Researcher: The target is a DUF1330 domain-containing protein from Sphingomonadaceae.

Target sequence: MAAYLVGAIDVHDAAGYARYRAAAMPLIAALGDVELVSGDDNPLLFEGEAPANHLFILKFPSLDRARAFMESEDYGRCIPIRHASAHTRYIMAMRGPDEP

Starting antibody Fv, with heavy (HC) and light (LC) chains each numbered sequentially: VH: EVQLVESGPALVKPTQTLTLTCSFSGFSDDPNVVLYSWIRQPPGKALEWLALILDDTDPDYITYSSSLKTRLTISKDTSKSQVVLTMTNMDPVDTATYYCAREKASLFLFVVELDLWGRGTLVTVSS VL: QPVLTQPPSASGTPGQRVTISCSGSSSNKGVFFVSWYQQVPGTAPKLLIYGNNKRPSGVPDRFSGSKSATSASLAISGLQSEDEADYYCAAKDFGGGPQVVFGGGTKLTVL

Predicted structure:
Amino acid sequence: MAAYLVGAIDVHDAAGYARYRAAAMPLIAALGDVELVSGDDNPLLFEGEAPANHLFILKFPSLDRARAFMESEDYGRCIPIRHASAHTRYIMAMRGPDEP
Amino acid sequence: EVQLVESGPALVKPTQTLTLTCSFSGFSDDPNVVLYSWIRQPPGKALEWLALILDDTDPDYITYSSSLKTRLTISKDTSKSQVVLTMTNMDPVDTATYYCAREKASLFLFVVELDLWGRGTLVTVSS
Amino acid sequence: QPVLTQPPSASGTPGQRVTISCSGSSSNKGVFFVSWYQQVPGTAPKLLIYGNNKRPSGVPDRFSGSKSATSASLAISGLQSEDEADYYCAAKDFGGGPQVVFGGGTKLTVL
Repeated sequence: MAAYLVGAIDVHDAAGYARYRAAAMPLIAALGDVELVSGDDNPLLFEGEAPANHLFILKFPSLDRARAFMESEDYGRCIPIRHASAHTRYIMAMRGPDEP
Repeated sequence: EVQLVESGPALVKPTQTLTLTCSFSGFSDDPNVVLYSWIRQPPGKALEWLALILDDTDPDYITYSSSLKTRLTISKDTSKSQVVLTMTNMDPVDTATYYCAREKASLFLFVVELDLWGRGTLVTVSS
Repeated sequence: QPVLTQPPSASGTPGQRVTISCSGSSSNKGVFFVSWYQQVPGTAPKLLIYGNNKRPSGVPDRFSGSKSATSASLAISGLQSEDEADYYCAAKDFGGGPQVVFGGGTKLTVL
């Protein structure tokens, strides 16, 4: 049922990334049924290599809804702004326990 | 130590244009992107947000209160460390204390984090 | 237009726990984050809580915040006479671009 969009991003241009957020946030808010589960710019590392400096988890009502957003033309226009300001380690969708 | 100081006229006549300046001084090593906002508070009434400007962007990223946007202009002068608010066609109902405040953008733009406020300046609109 | 609704007043006695609510319109559903400000009469507001439940440095841990889907709460434990002030919640609204919305304020009286 639910899907979780998980992002790990190394921001190297804070002002450029803020412009990306300003472009992308209205699109996320307009969906109405997407939840920011968590976001952290300084996570505690318990094991492994150095963490990204920007992490987030967004809950979508389904995997198809997460895919539709990430592949939308409106979000597609935000991607170059993100790439200019940050190195994206990954943005991936995880299924919740009720998804096949 | 970062400080915000509002300046402008204490008295404005109806129909005049109000210009307020927020001067920021001091030293900050904060790596986060900041926003500056103007907020007002009529005597005995609630806080009302007016406008914001995102620092260090080109062009400036600006938003206004939807109910007041036709009367408001916000700009910044980075060479003077100042943010300026202009509000046209002042009316007695615009009598308020006007605040400048800084907002950190480090915790996503979904969050309002107005962590530093000026002491405010009272503007009275009266004939 | 989105509105943040707060009770106009609240009261408690020293040592008690008091909560102040802040509820928003359905347009902020899912990405609703609230900050809380204390305003002692005659002074500028001071940030108490941001991101629903995060406390900036220098704010006592007897101030805490929590959130449900469209509602948030500020809790003050161990109530003290100096806590008598006005309390405002604030959130971003994206209906016409990112805007800041304040609640109407809650006057807290310490009895």

Modeller: Every structure and outcome here is a prediction, and none rests on binding measurements.

Researcher: What do HC p.Phe108Trp and LC p.Phe33Tyr do?

Modeller: They leave predicted binding about the same, so the starting design remains the parent sequence. The larger ring at HC 108 trades target His54 and Phe56 for Leu36 and Gly39. LC 33 exchanges packing on target Leu36 for a hydrogen bond to its backbone. These trades may roughly cancel.

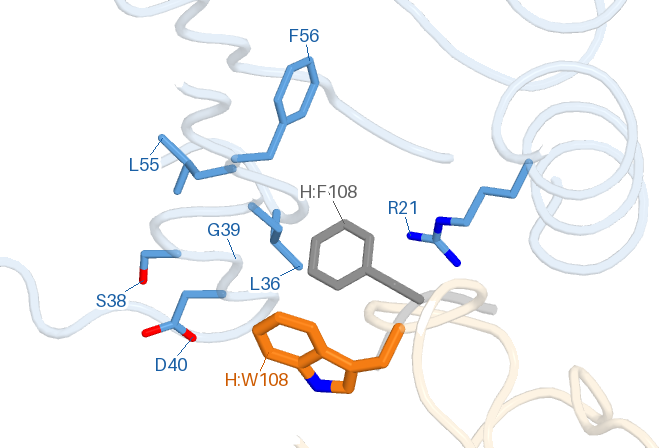
HC p.Phe108Trp near target Leu36, Gly39 and Phe56, with the old side chain gray, the new one orange and target residues blue. The close-ups each come from a single predicted structure, whose polar contacts are dashed; the discussion ignores those that don't recur across predictions.

Researcher: What about HC p.Val33Ile, p.Asp56Tyr and p.Ser106Thr?

Modeller: This variant underperforms in silico. In the parent sequence, Val33 rests on target Ala18, Asp56 grazes Ala15, and Ser106 brushes Arg21 and Asp41. All three replacements add bulk, but the variant has no reliable pose to show whether crowding is responsible.

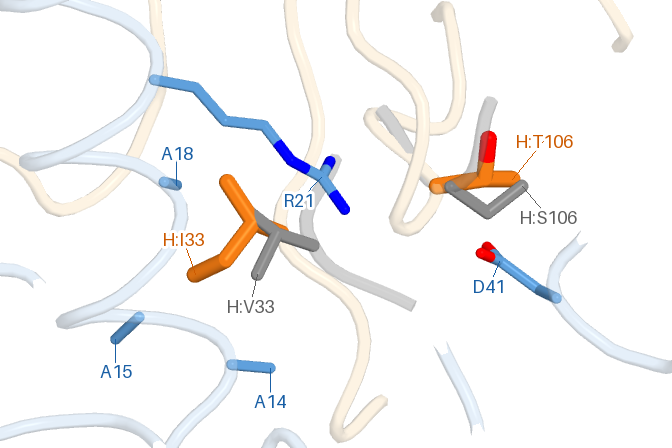
HC p.Val33Ile and p.Ser106Thr near target Ala18, Arg21 and Asp41.

Researcher: And HC p.Pro31Leu with p.Phe108Asn?

Modeller: The calculation disfavors them. Pro31 only skims target Ala14, while Phe108 lies against His54 and Phe56. Losing proline's rigidity or the aromatic packing could matter, though the new contacts are uncertain.

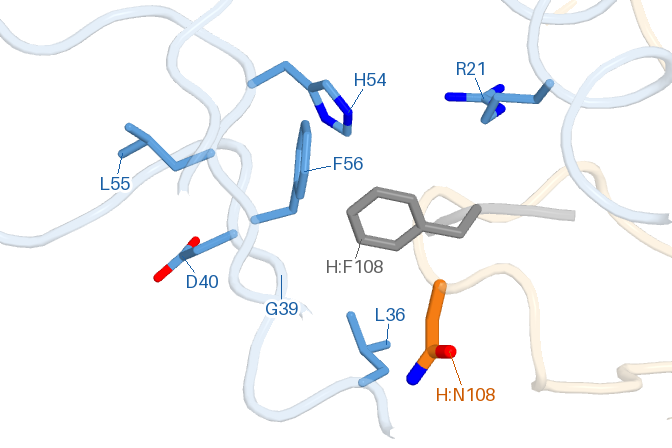
HC p.Phe108Asn near target His54 and Phe56.

Researcher: Next come HC p.Leu107Arg and p.Leu109Ile.

Modeller: That design is predicted to bind more weakly. Leu107 has no persistent contact, and Leu109 leans on target Arg21. Added positive charge or altered branching might unsettle CDR-H3, but no dependable placement emerges to test either idea.

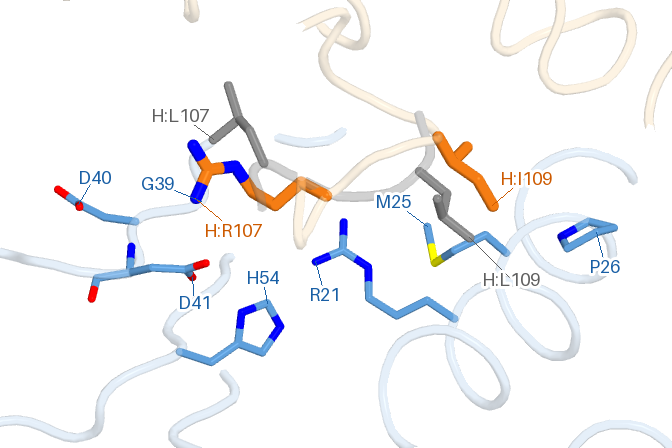
HC p.Leu107Arg and p.Leu109Ile near target Arg21, Asp40 and Asp41.

Researcher: How do HC p.Tyr61Glu and p.Ser106Leu fare?

Modeller: Together they are predicted to impair binding. The tyrosine ring covering target Ala22 gives way to a charged group, and Ser106, at the edge of Arg21 and Asp41, becomes larger and nonpolar. The pose is unresolved, and neither replacement can be singled out.

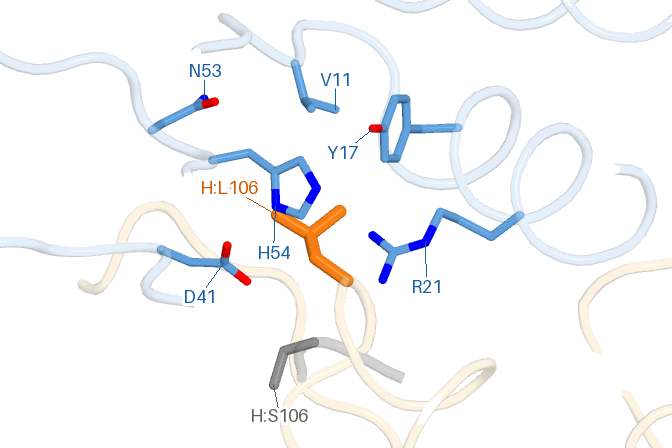
HC p.Ser106Leu near target Tyr17, Arg21 and Asp41.

Researcher: What happens with HC p.Phe110Tyr and LC p.Phe33Leu?

Modeller: Predicted binding hardly changes, and the parent sequence stays. HC 110 keeps target Met25 and swaps Ile28 for Leu36, which LC 33 releases. The antibody shifts, and new CDR-H2 packing on target Ala14, Ala15 and Ala18 may offset contacts lost at Ala22 and Ala29.

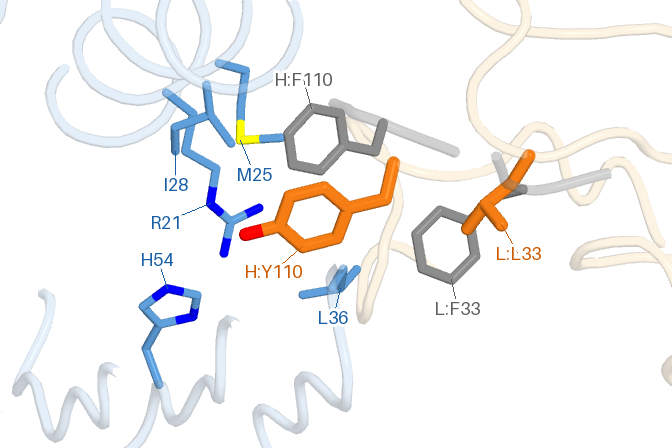
HC p.Phe110Tyr and LC p.Phe33Leu near target Met25, Ile28 and Leu36.

Researcher: What of LC p.Val31Leu and p.Phe33Trp?

Modeller: The pair outperforms in silico and becomes the parent sequence. Valine only grazes target Ala29 and Leu36, whereas the longer leucine settles against both. Tryptophan keeps the contact with Leu36 using a broader ring. Fuller coverage of this nonpolar patch plausibly explains the gain.

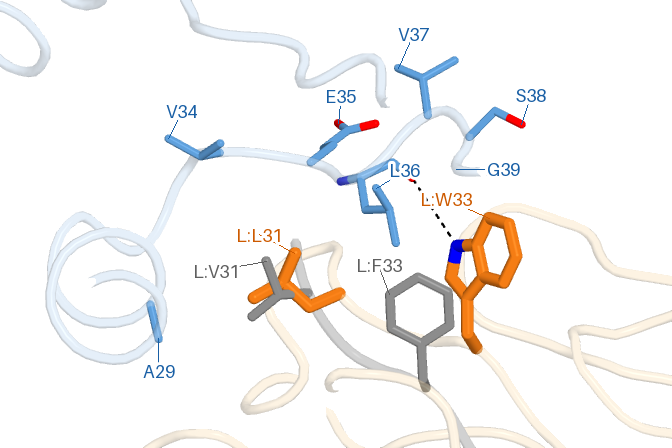
LC p.Val31Leu and p.Phe33Trp near target Ala29 and Leu36.

Researcher: The next round has LC p.Leu31Ala and p.Phe94Ala.

Modeller: Weaker binding is predicted. Leu31 covers target Ala29 and Leu36, and Phe94 covers Met25. Alanine is probably too short to replace that packing, although the variant's own pose is uncertain.

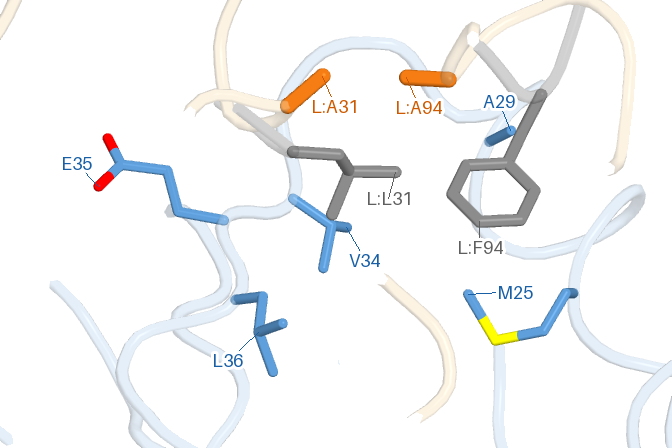
LC p.Leu31Ala and p.Phe94Ala near target Met25, Ala29 and Leu36, with the variant overlaid on the parent sequence's pose.

Researcher: And HC p.Ser106Gly with p.Phe110Gly?

Modeller: These are disfavored by the calculation. Gly106 gains a backbone hydrogen bond to target Arg21, which serine only brushes. However, Phe110's packing on Met25 and Leu36 dwindles to a faint touch on Met25. In this setting, the new bond apparently cannot make up the difference.

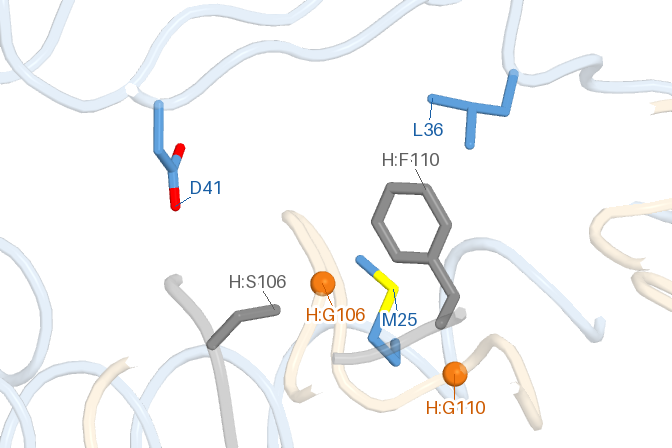
HC p.Ser106Gly and p.Phe110Gly near target Met25, Leu36 and Asp41.

Researcher: What about HC p.Pro59Asp with LC p.Phe94Tyr and p.Pro98Glu?

Modeller: They are predicted to improve binding, and all three enter the parent sequence. Neither proline has a lasting contact, but Asp59 lies against target Arg19 and Glu98 forms a salt bridge with Arg21. Tyr94 keeps Met25 and adds Pro26. Acidic groups suit this arginine-bearing helix, though the credit cannot be divided.

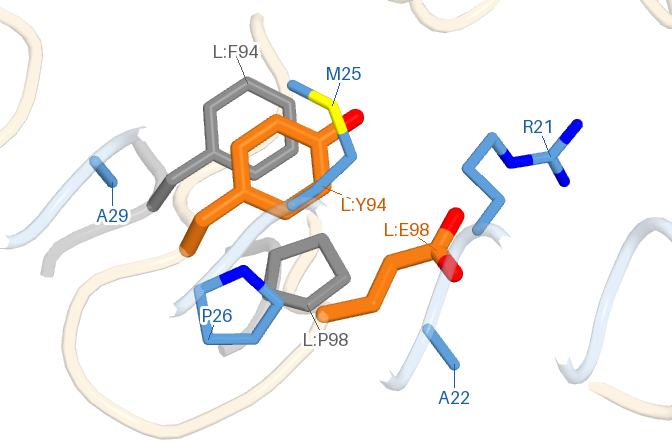
LC p.Phe94Tyr and p.Pro98Glu near target Arg21, Met25 and Pro26.

Researcher: How about HC p.Phe108Ser and LC p.Leu31Phe?

Modeller: This combination underperforms in silico. HC 108 leaves target Gly39 and Asp40 to hydrogen-bond with Asp41. LC 31 loses its packing on target Ile28, Ala29, Glu35 and Leu36. The pose shifts and backbone hydrogen bonds to target Arg21, His54 and Leu36 disappear, losses that probably outweigh serine's bonds.

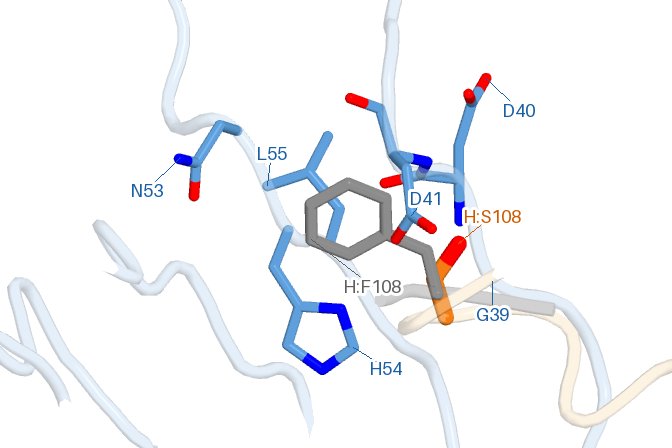
HC p.Phe108Ser near target Gly39, Asp40 and Asp41.

Researcher: What follows from HC p.Phe108Pro and p.Phe110Gly?

Modeller: The variant is predicted to bind more tightly and takes over as the parent sequence. The antibody repositions, with HC 108 moving from target Gly39 and Asp40 to Val11, Ala14, Tyr17 and His54. HC 110 gives up Met25 and Leu36 and just grazes Arg21. This same glycine accompanies the earlier loss with Gly106, so context seems important. Rigid proline and flexible glycine may together let the loop fit differently.

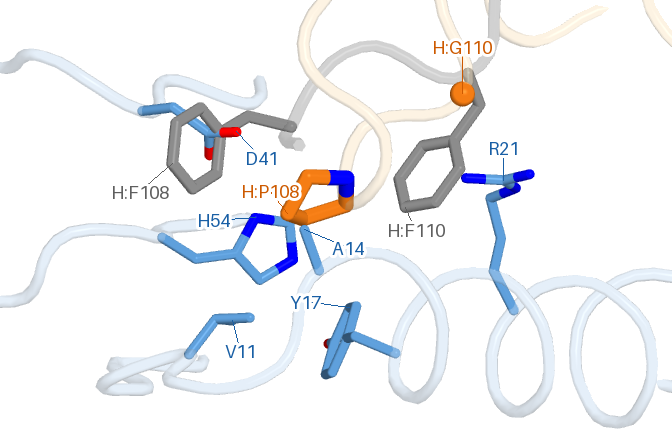
HC p.Phe108Pro and p.Phe110Gly near target Val11, Tyr17 and His54, with the earlier binder overlaid on the new pose.

Researcher: And HC p.Asp60Glu with p.Ser106Leu?

Modeller: The calculation favors them, and both join the parent sequence. Asp60 scarcely reaches target Arg19, while Glu60 makes a backbone hydrogen bond with it. Position 106 trades serine's hydrogen bond to target Asp41 for packing on Val11, Tyr17 and Asp41, plus a backbone hydrogen bond to His54. The pose shifts again. Leu106 fares differently beside Glu61, so its value may depend on the remodelled loop or on keeping Tyr61.

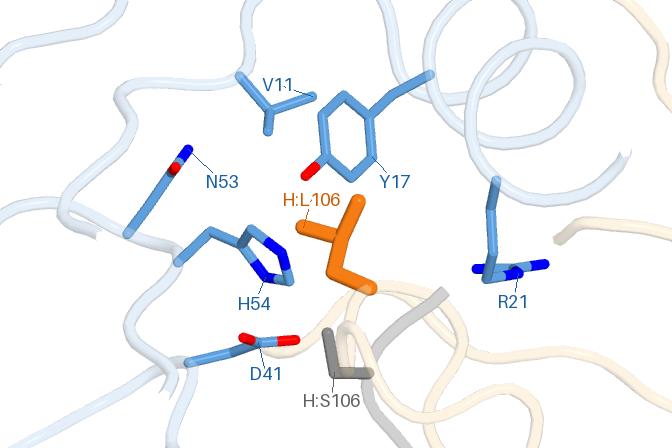
HC p.Ser106Leu near target Val11, Tyr17 and His54, with the earlier binder overlaid on the new pose.

Researcher: What do HC p.Leu109Ser and p.Leu114Phe bring?

Modeller: They are predicted to impair binding. Position 109 goes from skimming target Met25 to hydrogen-bonding with Asp41, while 114 makes no steady contact either way. HC Leu106 and Leu107 lose their hold on target Asp41, and Leu107 also leaves Gly39. Serine may be displacing its neighbours.

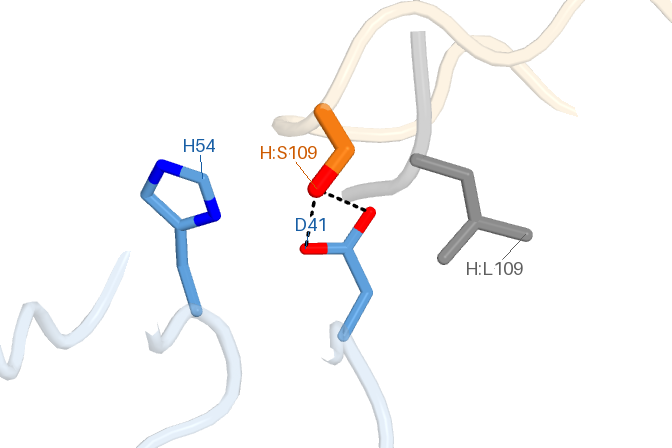
HC p.Leu109Ser near target Asp41 and His54, with the earlier binder overlaid on the new pose.

Researcher: Now take HC p.Asp55Leu and LC p.Trp33Phe.

Modeller: Binding is predicted to weaken. HC 55 has no stable contact before or after. In the parent sequence, LC Trp33 hydrogen-bonds to the backbone of target Val34 and lies across Val34, Glu35, Leu36 and Leu58. Phenylalanine, smaller and without a ring NH, keeps only Leu36.

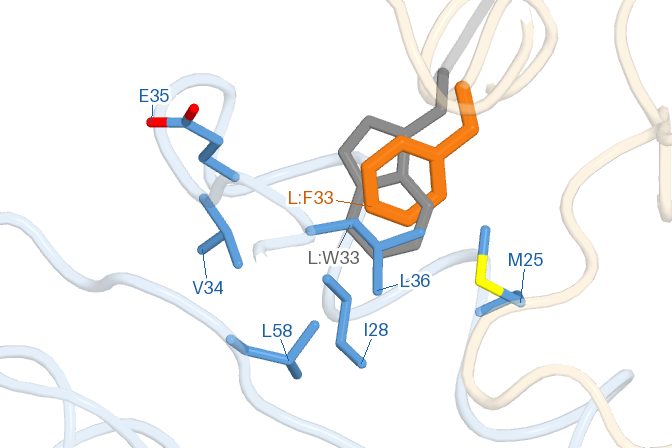
LC p.Trp33Phe near target Val34, Leu36 and Leu58.

Researcher: And HC p.Asn32Pro with LC p.Trp33Phe?

Modeller: This pairing also underperforms in silico. HC 32 stays marginal, brushing target Asp41 but no longer Asn42. LC Phe33 touches target Met25 and Leu36 but again lacks the Val34 bond, and HC Leu107 loses Gly39 and Asp41. A repeated loss with different partners suggests that tryptophan matters, without isolating it.

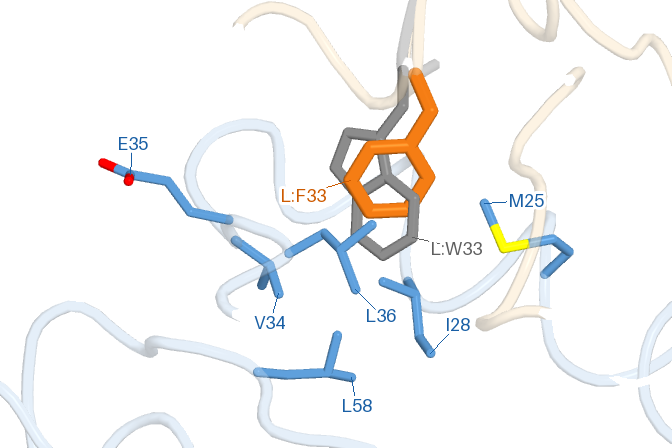
LC p.Trp33Phe near target Met25, Val34 and Leu36.

Researcher: Which design comes out best overall?

Modeller: The one completed by HC p.Asp60Glu and p.Ser106Leu. It has a confidently modelled interface and is predicted to bind far more tightly than the starting design.

Its sequence is: VH: EVQLVESGPALVKPTQTLTLTCSFSGFSDDPNVVLYSWIRQPPGKALEWLALILDDTDDEYITYSSSLKTRLTISKDTSKSQVVLTMTNMDPVDTATYYCAREKALLPLGVVELDLWGRGTLVTVSS VL: QPVLTQPPSASGTPGQRVTISCSGSSSNKGLFWVSWYQQVPGTAPKLLIYGNNKRPSGVPDRFSGSKSATSASLAISGLQSEDEADYYCAAKDYGGGEQVVFGGGTKLTVL

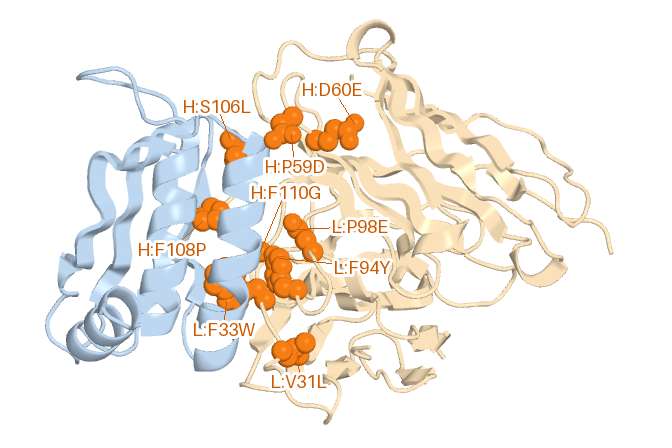
The whole final complex, with the target pale blue, the binder pale orange and side chains that differ from the start as orange spheres.

Researcher: What does this target want from a binder?

Modeller: The predictions favor aromatic cover for its helical surface: HC Tyr61 on target Ala15, Ala18 and Arg19, and LC Phe32 and Tyr94 around target Met25. They favor acidic partners for its arginines, with HC Asp59 at Arg19 and LC Glu98 at Arg21. Near target Leu36, LC Trp33 supplies a broad ring and a hydrogen-bond donor, joined by LC Lys54 bonding to the Leu36 backbone. HC Leu106 provides nonpolar packing on target Val11 and Tyr17, and Leu107 a backbone hydrogen bond to Asp41, in a loop carrying Pro108 and Gly110.

The calculations disfavor variants that shrink LC 31 and 94 together, revert LC Trp33 to phenylalanine, or gain serine bonds to target Asp41 at the expense of existing contacts. Since every round combines replacements, these preferences are inferences, and those in CDR-H3 appear to depend on the surrounding sequence.